The binder covers a surface of ferrous iron transport protein A from Oscillospiraceae made up of β-strands, their adjoining loops and one side of a helix. It is an antibody Fv, with variable domains VH and VL. All structures and effects described here are model predictions, untested by experiment.

Target sequence: MSLISLNTLAVGEKAYVSKLGFGAKDRRRMQDIGLIDGTRVECLGKAISGDPAAYLIRGAVIALRSEDAAKIAVSKI

Starting design: VH: EVQLQQSGTVLARPGTSVKMSCKASGYTNTNYAAHWVKQRPGQGLEWIGSIFLSLGNTNYKQKFKGKAKLTAVTSASTAYMEVNSLTNEDSAVYYCTRDYNFIPFAYWGQGTLVTVSA VL: DIQMTQTTSSLSASLGDRVTIGCRASQDSSFGVNWYQQKPDGAVRLLIYYSDELASGVPSRFSGSGSGTHFSLTISNLEQEDIGTYFCHQSGLGTETFGSGTKLEIK

Predicted structure:
């Protein structure tokens, strides 16, 4: 199984972004924060209450809500 | 522009294997997924599986697990599919298609005709 | 498994007509629905991605709409070159699913 939702990536796991399941406006927003072709992401941590989670994306730490992360398909490394 | 060039027509005997290729040109990056799609005569399009070229990770439709094997040579931007244990049911046109900038199945090859006959 | 249903298997229309081809998904399409044209010679090209976005180089007489589980492709001002078979497609996490196709003929 090569694709999972980003929100299921465990702390310390890394993956490559494969699909963005957003409409044009939100997809542009995700690309603007660094989710572009060939982007590697790492899950750095998840809030104790569950949401949001922190991801390393092109050298920046970005918090994403689980509902947004669920729309990002990744291929775990 | 992006172009996908597939290998030529194959005439094969039952029980043998075939390996076909799909070479992309015009890509600046080889991280995009490549996909293979089967079409039997008079039938629709059926996804076989996908490969992420830079990692080699694969994903198959269940019925094709063990039947098709996807590989890639990332430096040559070339995806391959091997179909084993050929039967008449494997006679089809096989398309390769590739994502581009997160657009799914953005570019299509011309198809490879495989004919399996005794 | 996700199923994509194209109830109409073939459609006959006249030049200049407006035609609409429907597609239903068995589950919500989180990655949208895409539309492809297969010409009679077998060549396949992308027309619409993410339900309503027009692919580069595709004439504006093609449009897509829909959300959730119901989607459509509309061809306005039908031209001879539009002859072919039209497939919807849902992208997913573990599978890629095509509809059975709708063959468009010009009478």
């Amino acid at each position: 199984m090569s694709l999972i939702s980003l929100n299921t990536l465990a702390v310390g796991e890394k993956a490559y972004v494969s699909k963005l399941g957003f409409g044009a406006k939100d997809r542009r927003r995700m690309q603007d924060i660094g989710l572009i072709d060939g982007t590697r992401v790492e899950c750095l941590g998840k809030a104790i209450s569950g949401d949001p989670a922190a991801y390393l994306i092109r050298g920046a730490v970005i918090a994403l809500r689980s509902e947004d992360a669920a729309k990002i398909a990744v291929s775990k490394i | 522009e992006v172009q996908l060039q597939q290998s030529g027509t194959v005439l094969a005997r039952p029980g043998t294997s075939v390996k076909m290729s799909c070479k992309a040109s015009g890509y600046t990056n080889t991280n995009y997924a490549a996909h293979w799609v089967k079409q039997r005569p008079g039938q629709g399009l059926e996804w076989i599986g996908s490969i992420f070229l830079s990692l080699g990770n694969t994903n198959y439709k269940q019925k094709f697990k063990g039947k098709a094997k996807l590989t890639a040579v990332t430096s040559a931007s070339t995806a391959y599919m091997e179909v084993n244990s050929l039967t008449n049911e494997d006679s089809a046109v096989y398309y390769c298609t590739r994502d581009y900038n997160f657009i799914p199945f953005a570019y299509w090859g011309q198809g490879t005709l495989v004919t399996v006959s005794a | 498994d996700i199923q994509m249903t194209q109830t109409t298997s073939s459609l006959s229309a006249s030049l200049g007509d407006r035609v609409t081809i429907g597609c239903r998904a068995s589950q919500d399409s989180s990655f949208g629905v895409n539309w492809y044209q297969q010409k009679p010679d077998g060549a396949v090209r992308l027309l619409i991605y993410y339900s309503d976005e027009l692919a580069s180089g595709v004439p504006s007489r093609f449009s897509g709409s829909g959300s959730g589980t119901h989607f459509s492709l509309t061809i306005s001002n039908l031209e001879q070159e539009d002859i072919g078979t039209y497939f919807c497609h849902q992208s997913g996490l573990g599978t890629e699913t095509f509809g059975s196709g709708t063959k468009l003929e010009i009478k």

Numbering runs sequentially along each chain and follows no antibody scheme. Binder residues are marked VH or VL, and unmarked residues belong to the target. Each variant is made from, and compared with, the best design so far, called the incumbent.

The VH alanine 34 to valine variant is predicted to bind better and becomes the incumbent. Neither side chain at this CDR-H1 position contacts the target steadily, so the effect is presumably indirect. VH Arg98 gains a salt bridge to Asp37 and VH Asn31 settles against Tyr16, while VH Tyr32 stops packing against Asp37.

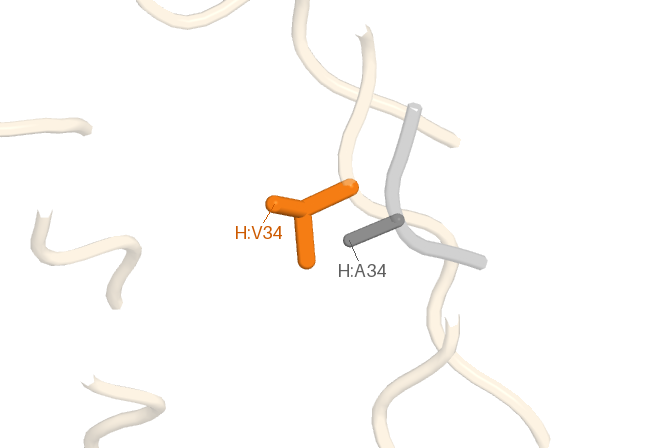
VH alanine 34 to valine, with the old side chain gray and the new one orange; target residues, blue in close-ups, are too distant to appear here. Only one of the repeated predictions is pictured each time, with dashes for its possible hydrogen bonds; the discussion ignores those that don't recur across predictions.

VH serine 54 to tyrosine with VL leucine 93 to asparagine gives a far worse predicted binder. In the incumbent, the CDR-H2 serine grazes Tyr16 and the CDR-L3 leucine lies against Leu3 and Ala73. The variant cannot be placed reliably on the target, so its contacts offer no explanation.

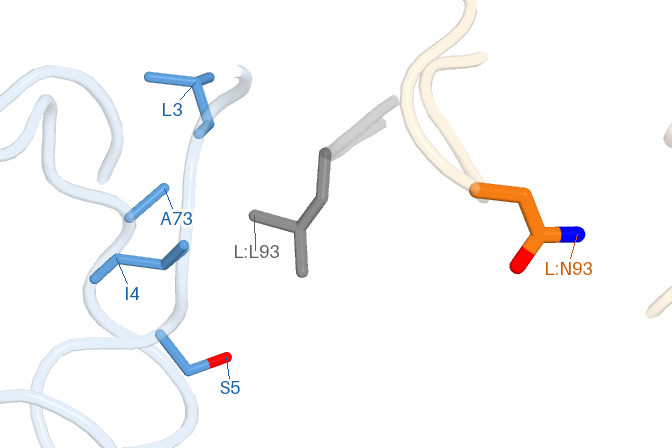
VL leucine 93 to asparagine near Leu3, Ile4, Ser5 and Ala73, with the variant laid onto the incumbent's pose.

If the binder is given VL serine 30 to tyrosine and VL tyrosine 50 to serine, it is predicted to bind far worse. The new CDR-L1 tyrosine reaches Ala70 and Lys71. In CDR-L2, however, a tyrosine that rests on Arg27 and hydrogen-bonds to the Leu20 backbone gives way to a serine that only bonds to Arg27, and VL Glu53 loses its salt bridge to that arginine. The lost aromatic surface may outweigh the gain.

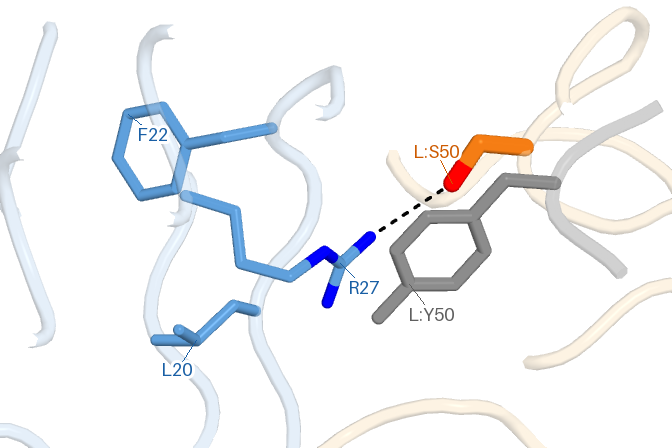
VL tyrosine 50 to serine, with Leu20, Phe22 and Arg27.

The expectation is that VL phenylalanine 31 to methionine with VL leucine 93 to valine weakens binding. The CDR-L1 ring spans Lys19, Leu20, Gly21 and Ala73, whereas methionine retains only Gly21, and the valine trades Ala73 for Ile4. New VH contacts with Ser2 apparently fail to make up for the reduced cover over the strands.

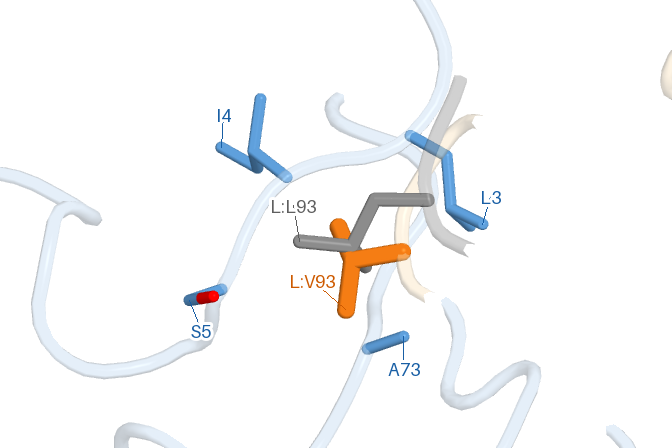
VL leucine 93 to valine, with Leu3, Ile4, Ser5 and Ala73.

The variant with VH leucine 55 to methionine and VH asparagine 101 to arginine is dropped, with far worse predicted binding. In CDR-H2, methionine keeps Tyr16 but gives up Ser75 and Ile77. In CDR-H3, arginine preserves the backbone hydrogen bond to Asp37 but loses asparagine's bond to Gln31. The salt bridge from VH Arg98 to Asp37 also disappears, and either mutation could be responsible.

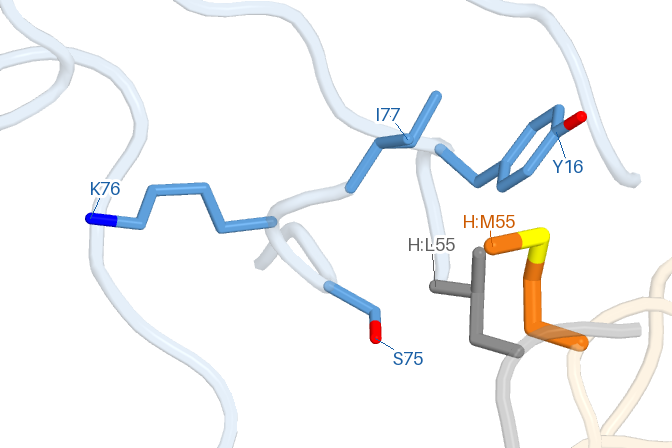
VH leucine 55 to methionine, with Tyr16, Ser75, Lys76 and Ile77.

VH asparagine 57 to arginine with VH aspartate 99 to tyrosine yields a better predicted binder, and both mutations are carried forward. The CDR-H2 arginine keeps the hydrogen bond to the Lys76 backbone and also reaches Ser2. In CDR-H3, an aspartate that only skirts Ser18 and Lys19 becomes a ring lying against Lys19, plausibly favored by lysine's long hydrocarbon stem. This comparison cannot apportion the gain.

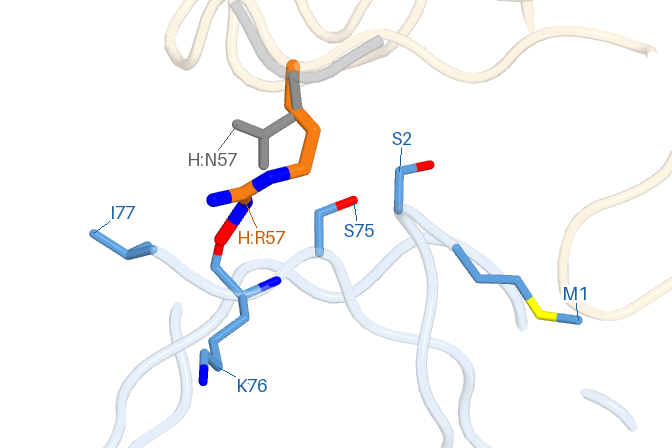
VH asparagine 57 to arginine, with Met1, Ser2, Ser75, Lys76 and Ile77.

Given VH phenylalanine 102 to methionine and VL glycine 92 to proline, the binder is expected to bind far worse. Methionine still covers most of the CDR-H3 ring's site, including Val17, Leu20, Leu35 and Ile36. In CDR-L3, the glycine's backbone hydrogen bond to Lys19 goes, as does the VL Glu96 salt bridge to it, although the VL Ser91 backbone gains a bond there. Proline may distort the loop, but its effect is not isolated.

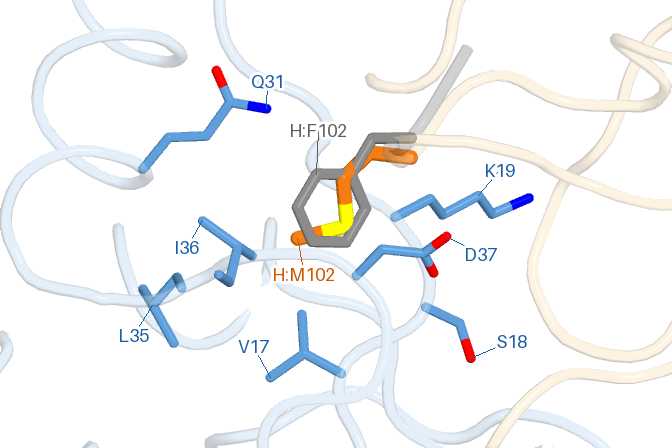
VH phenylalanine 102 to methionine, with Val17 through Lys19, Gln31 and Leu35 through Asp37.

The prediction is that VH phenylalanine 52 to isoleucine with VH asparagine 59 to aspartate weakens binding. Within CDR-H2, aspartate adds hydrogen bonds to Ser2, but isoleucine scarcely reaches Ser75, where the ring lies against both Tyr16 and Ser75. The polar gains seem not to repay the lost packing.

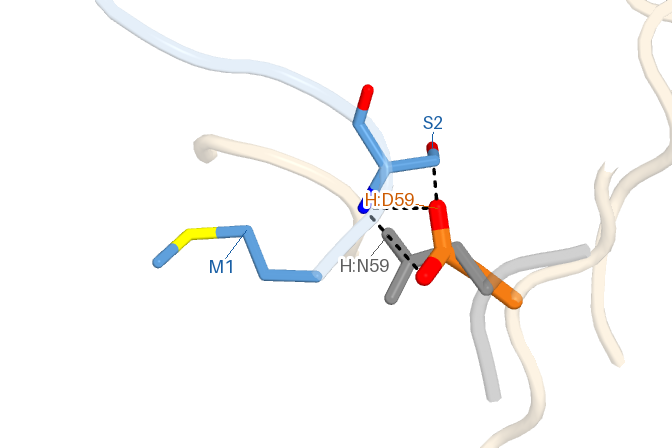
VH asparagine 59 to aspartate, with Met1 and Ser2.

The VL glycine 94 to valine variant brings no clear gain or loss in predicted binding, and the incumbent stands. Glycine makes no steady contact, and the added CDR-L3 side chain merely brushes Ser2 and Leu3, probably burying too little surface to matter.

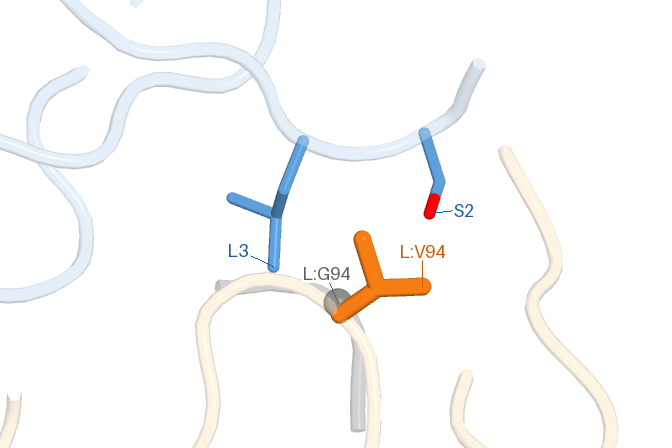
VL glycine 94 to valine, with Ser2 and Leu3.

VH tyrosine 100 to tryptophan with VL tyrosine 50 to asparagine makes a worse predicted binder. Either CDR-H3 ring only grazes Asp37. The asparagine bonds to the Phe22 backbone but gives up tyrosine's contacts with Leu20 and Arg27, again suggesting that a small polar residue cannot replace this ring.

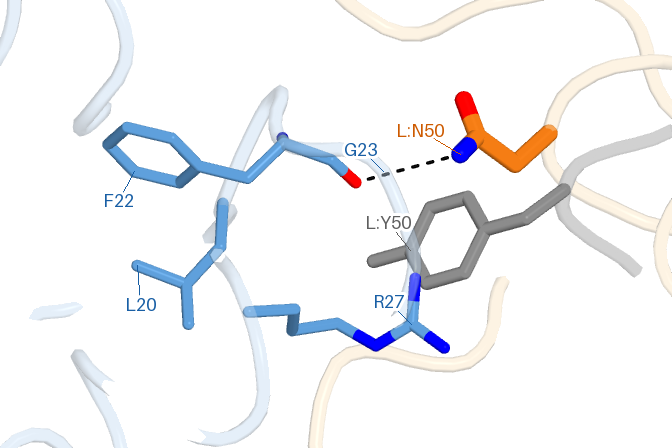
VL tyrosine 50 to asparagine, with Leu20, Phe22, Gly23 and Arg27.

If given VH phenylalanine 102 to aspartate, the binder is predicted to bind far worse. The ring touches Val17 through Leu20, Gln31, Leu35 and Ile36, of which aspartate keeps only Leu20. A short, charged side chain probably both underfills this largely hydrophobic site and is costly to strip of water.

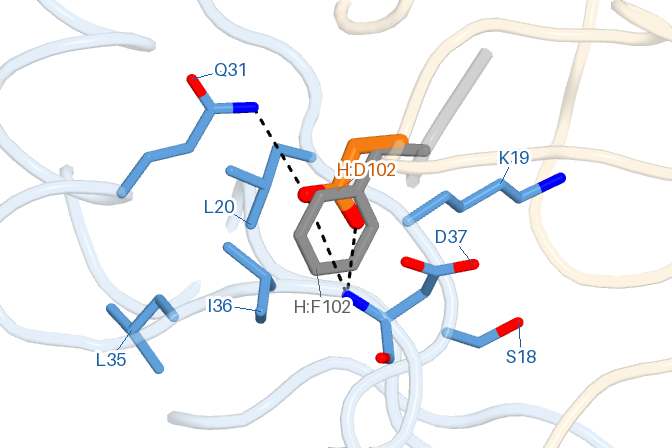
VH phenylalanine 102 to aspartate, with Ser18 through Leu20, Gln31 and Leu35 through Asp37.

VH phenylalanine 102 to isoleucine with VL phenylalanine 31 to leucine is expected to weaken binding greatly. Both rings contact Lys19 and Leu20 in the incumbent, and smaller aliphatic residues may cover that stretch poorly. No dependable pose emerges, so the new contacts are unknown.

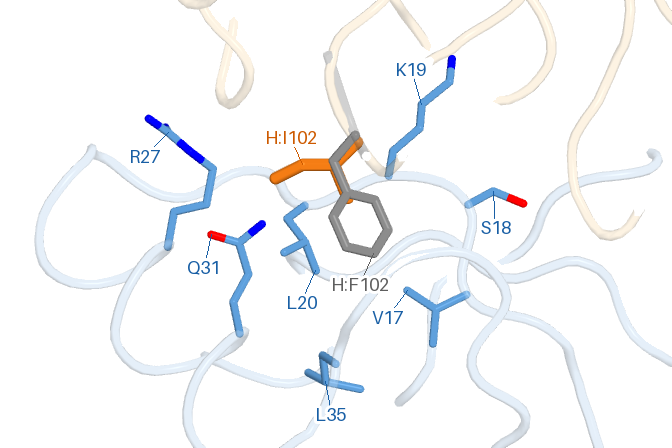
VH phenylalanine 102 to isoleucine near Val17 through Leu20, Arg27, Gln31 and Leu35, with the variant laid onto the incumbent's pose.

The variant with VH phenylalanine 52 to tyrosine and VH leucine 55 to tryptophan is discarded, with far worse modelled binding. Tyrosine exchanges packing against Tyr16 and Ser75 for a hydrogen bond to Ser18, while tryptophan keeps Tyr16 but loses Ser75 and Ile77. The bulkier pair seems to fit the strands less closely.

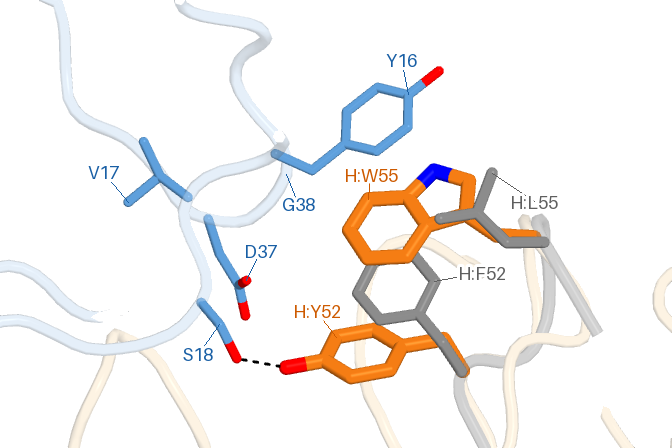
VH phenylalanine 52 to tyrosine and VH leucine 55 to tryptophan near Tyr16 through Ser18, Asp37 and Gly38, with the incumbent laid onto the variant's pose.

VH phenylalanine 102 to leucine gives essentially no change in predicted binding and is not kept. Leucine loses Lys19, Gln31 and Leu35, but holds Val17, Ser18, Leu20 and Ile36 and adds Asp37. The site apparently accepts a suitably shaped hydrophobic side chain without a ring.

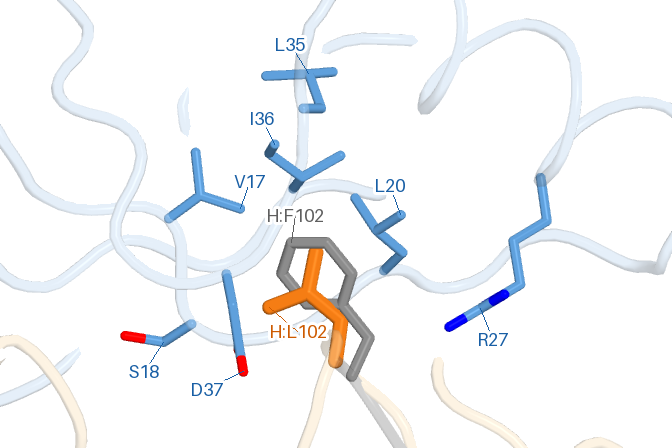
VH phenylalanine 102 to leucine, with Val17, Ser18, Leu20, Arg27 and Leu35 through Asp37.

With VH tyrosine 27 to phenylalanine and VL leucine 93 to asparagine, the binder is expected to bind worse. Removing the CDR-H1 hydroxyl removes a hydrogen bond to Asp37. Asparagine only skims Leu3, whereas leucine nestles among the nonpolar Leu3, Ile4 and Ala73. Either loss could account for the decline.

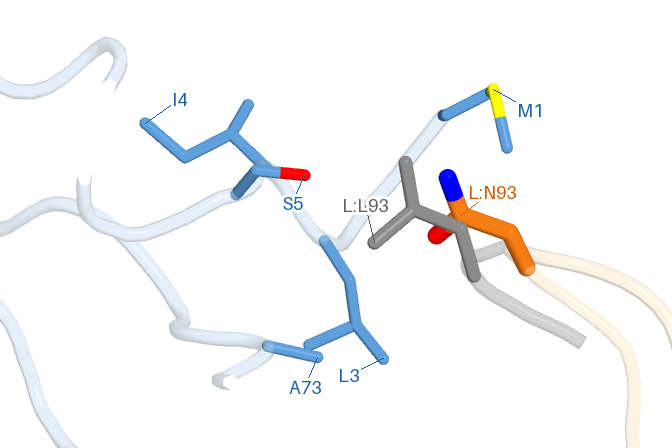
VL leucine 93 to asparagine, with Met1, Leu3, Ile4, Ser5 and Ala73.

The prediction is that VH arginine 57 to asparagine with VL serine 30 to threonine strengthens binding, and this variant becomes the incumbent. The restored asparagine releases Ser2 but keeps the bond to the Lys76 backbone. Where serine grazes Gly21, threonine rests against Lys71, perhaps through its extra methyl group. VH Tyr99 also gains a hydrogen bond to Lys19, and VL Tyr50 leaves Leu20 and Arg27 to bond with the Gly21 backbone. Neither mutation can be credited alone.

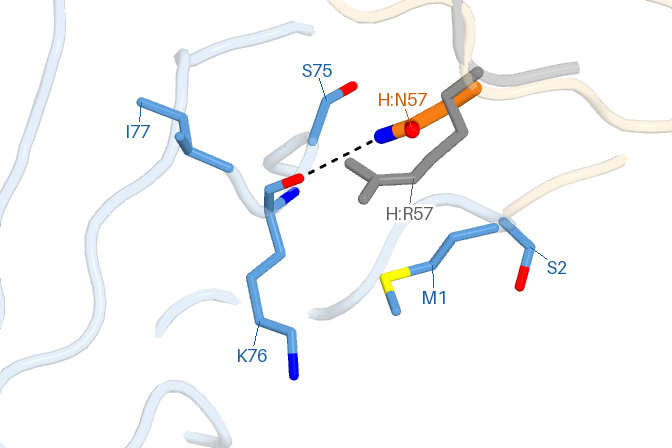
VH arginine 57 to asparagine, with Met1, Ser2, Ser75, Lys76 and Ile77.

The VH asparagine 31 to phenylalanine variant is predicted to bind about equally well, so the incumbent stays. Both CDR-H1 side chains lie against Tyr16 and Gly38, and the ring finds no further partner.

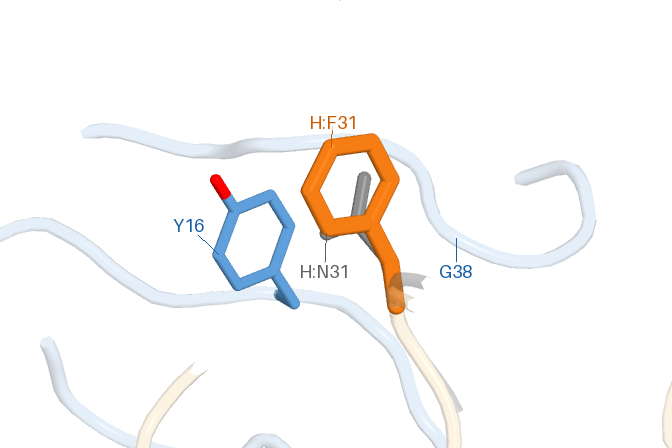
VH asparagine 31 to phenylalanine, with Tyr16 and Gly38.

VH phenylalanine 102 to valine gives a worse predicted binder. Valine retains Leu20, Gln31, Ile36 and Asp37, adding a backbone hydrogen bond to the last, but loses Val17 through Lys19 and Leu35. It is probably too short to reach the strand that phenylalanine and leucine both touch.

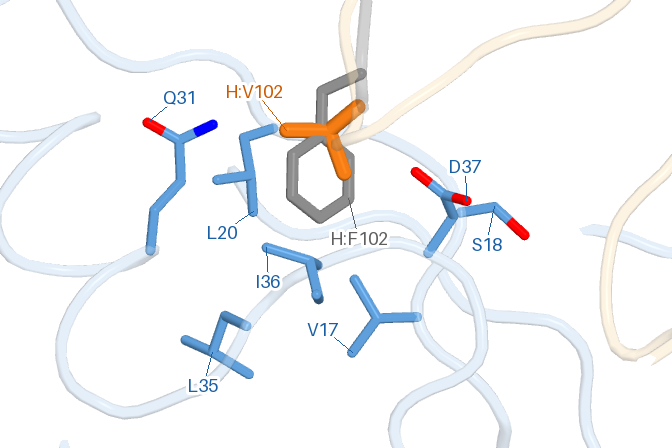
VH phenylalanine 102 to valine, with Val17, Ser18, Leu20, Gln31 and Leu35 through Asp37.

The best design overall carries VH alanine 34 to valine, VH aspartate 99 to tyrosine and VL serine 30 to threonine. It is predicted to bind far better than the start, and its interface is modelled with confidence.

Final design: VH: EVQLQQSGTVLARPGTSVKMSCKASGYTNTNYAVHWVKQRPGQGLEWIGSIFLSLGNTNYKQKFKGKAKLTAVTSASTAYMEVNSLTNEDSAVYYCTRYYNFIPFAYWGQGTLVTVSA VL: DIQMTQTTSSLSASLGDRVTIGCRASQDSTFGVNWYQQKPDGAVRLLIYYSDELASGVPSRFSGSGSGTHFSLTISNLEQEDIGTYFCHQSGLGTETFGSGTKLEIK

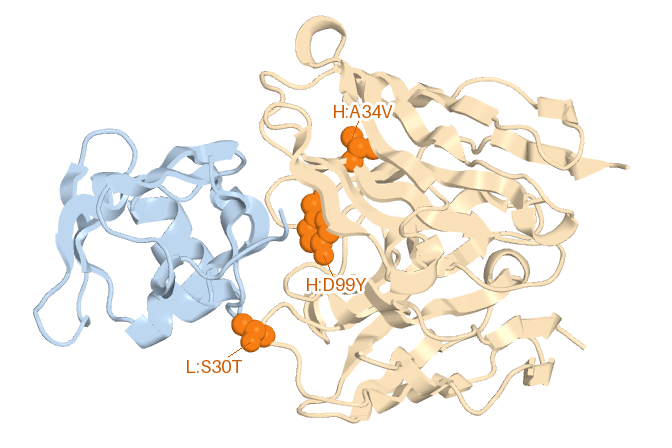
The final complex, with the target pale blue, the binder pale orange and the side chains that differ from the start as orange spheres.

Against this target, the predictions favor phenylalanine or leucine at VH 102, in the site around Val17, Leu20 and Ile36. Paired mutations suggest, less directly, keeping the rings of VL Phe31, VL Tyr50 and VH Phe52, along with leucines at VH 55 and VL 93. In the favored arrangement, Lys19 is held by VH Tyr99, VL Glu96 and the VL Gly92 backbone, and Asp37 by VH Tyr27, VH Arg98 and the VH Asn101 backbone. VL Thr30 meets Lys71, while VH Val34 appears to help indirectly. The predictions argue against a charged or short residue at VH 102, against enlarging VH 52 and VH 55 together, and against trading broad nonpolar packing for isolated hydrogen bonds.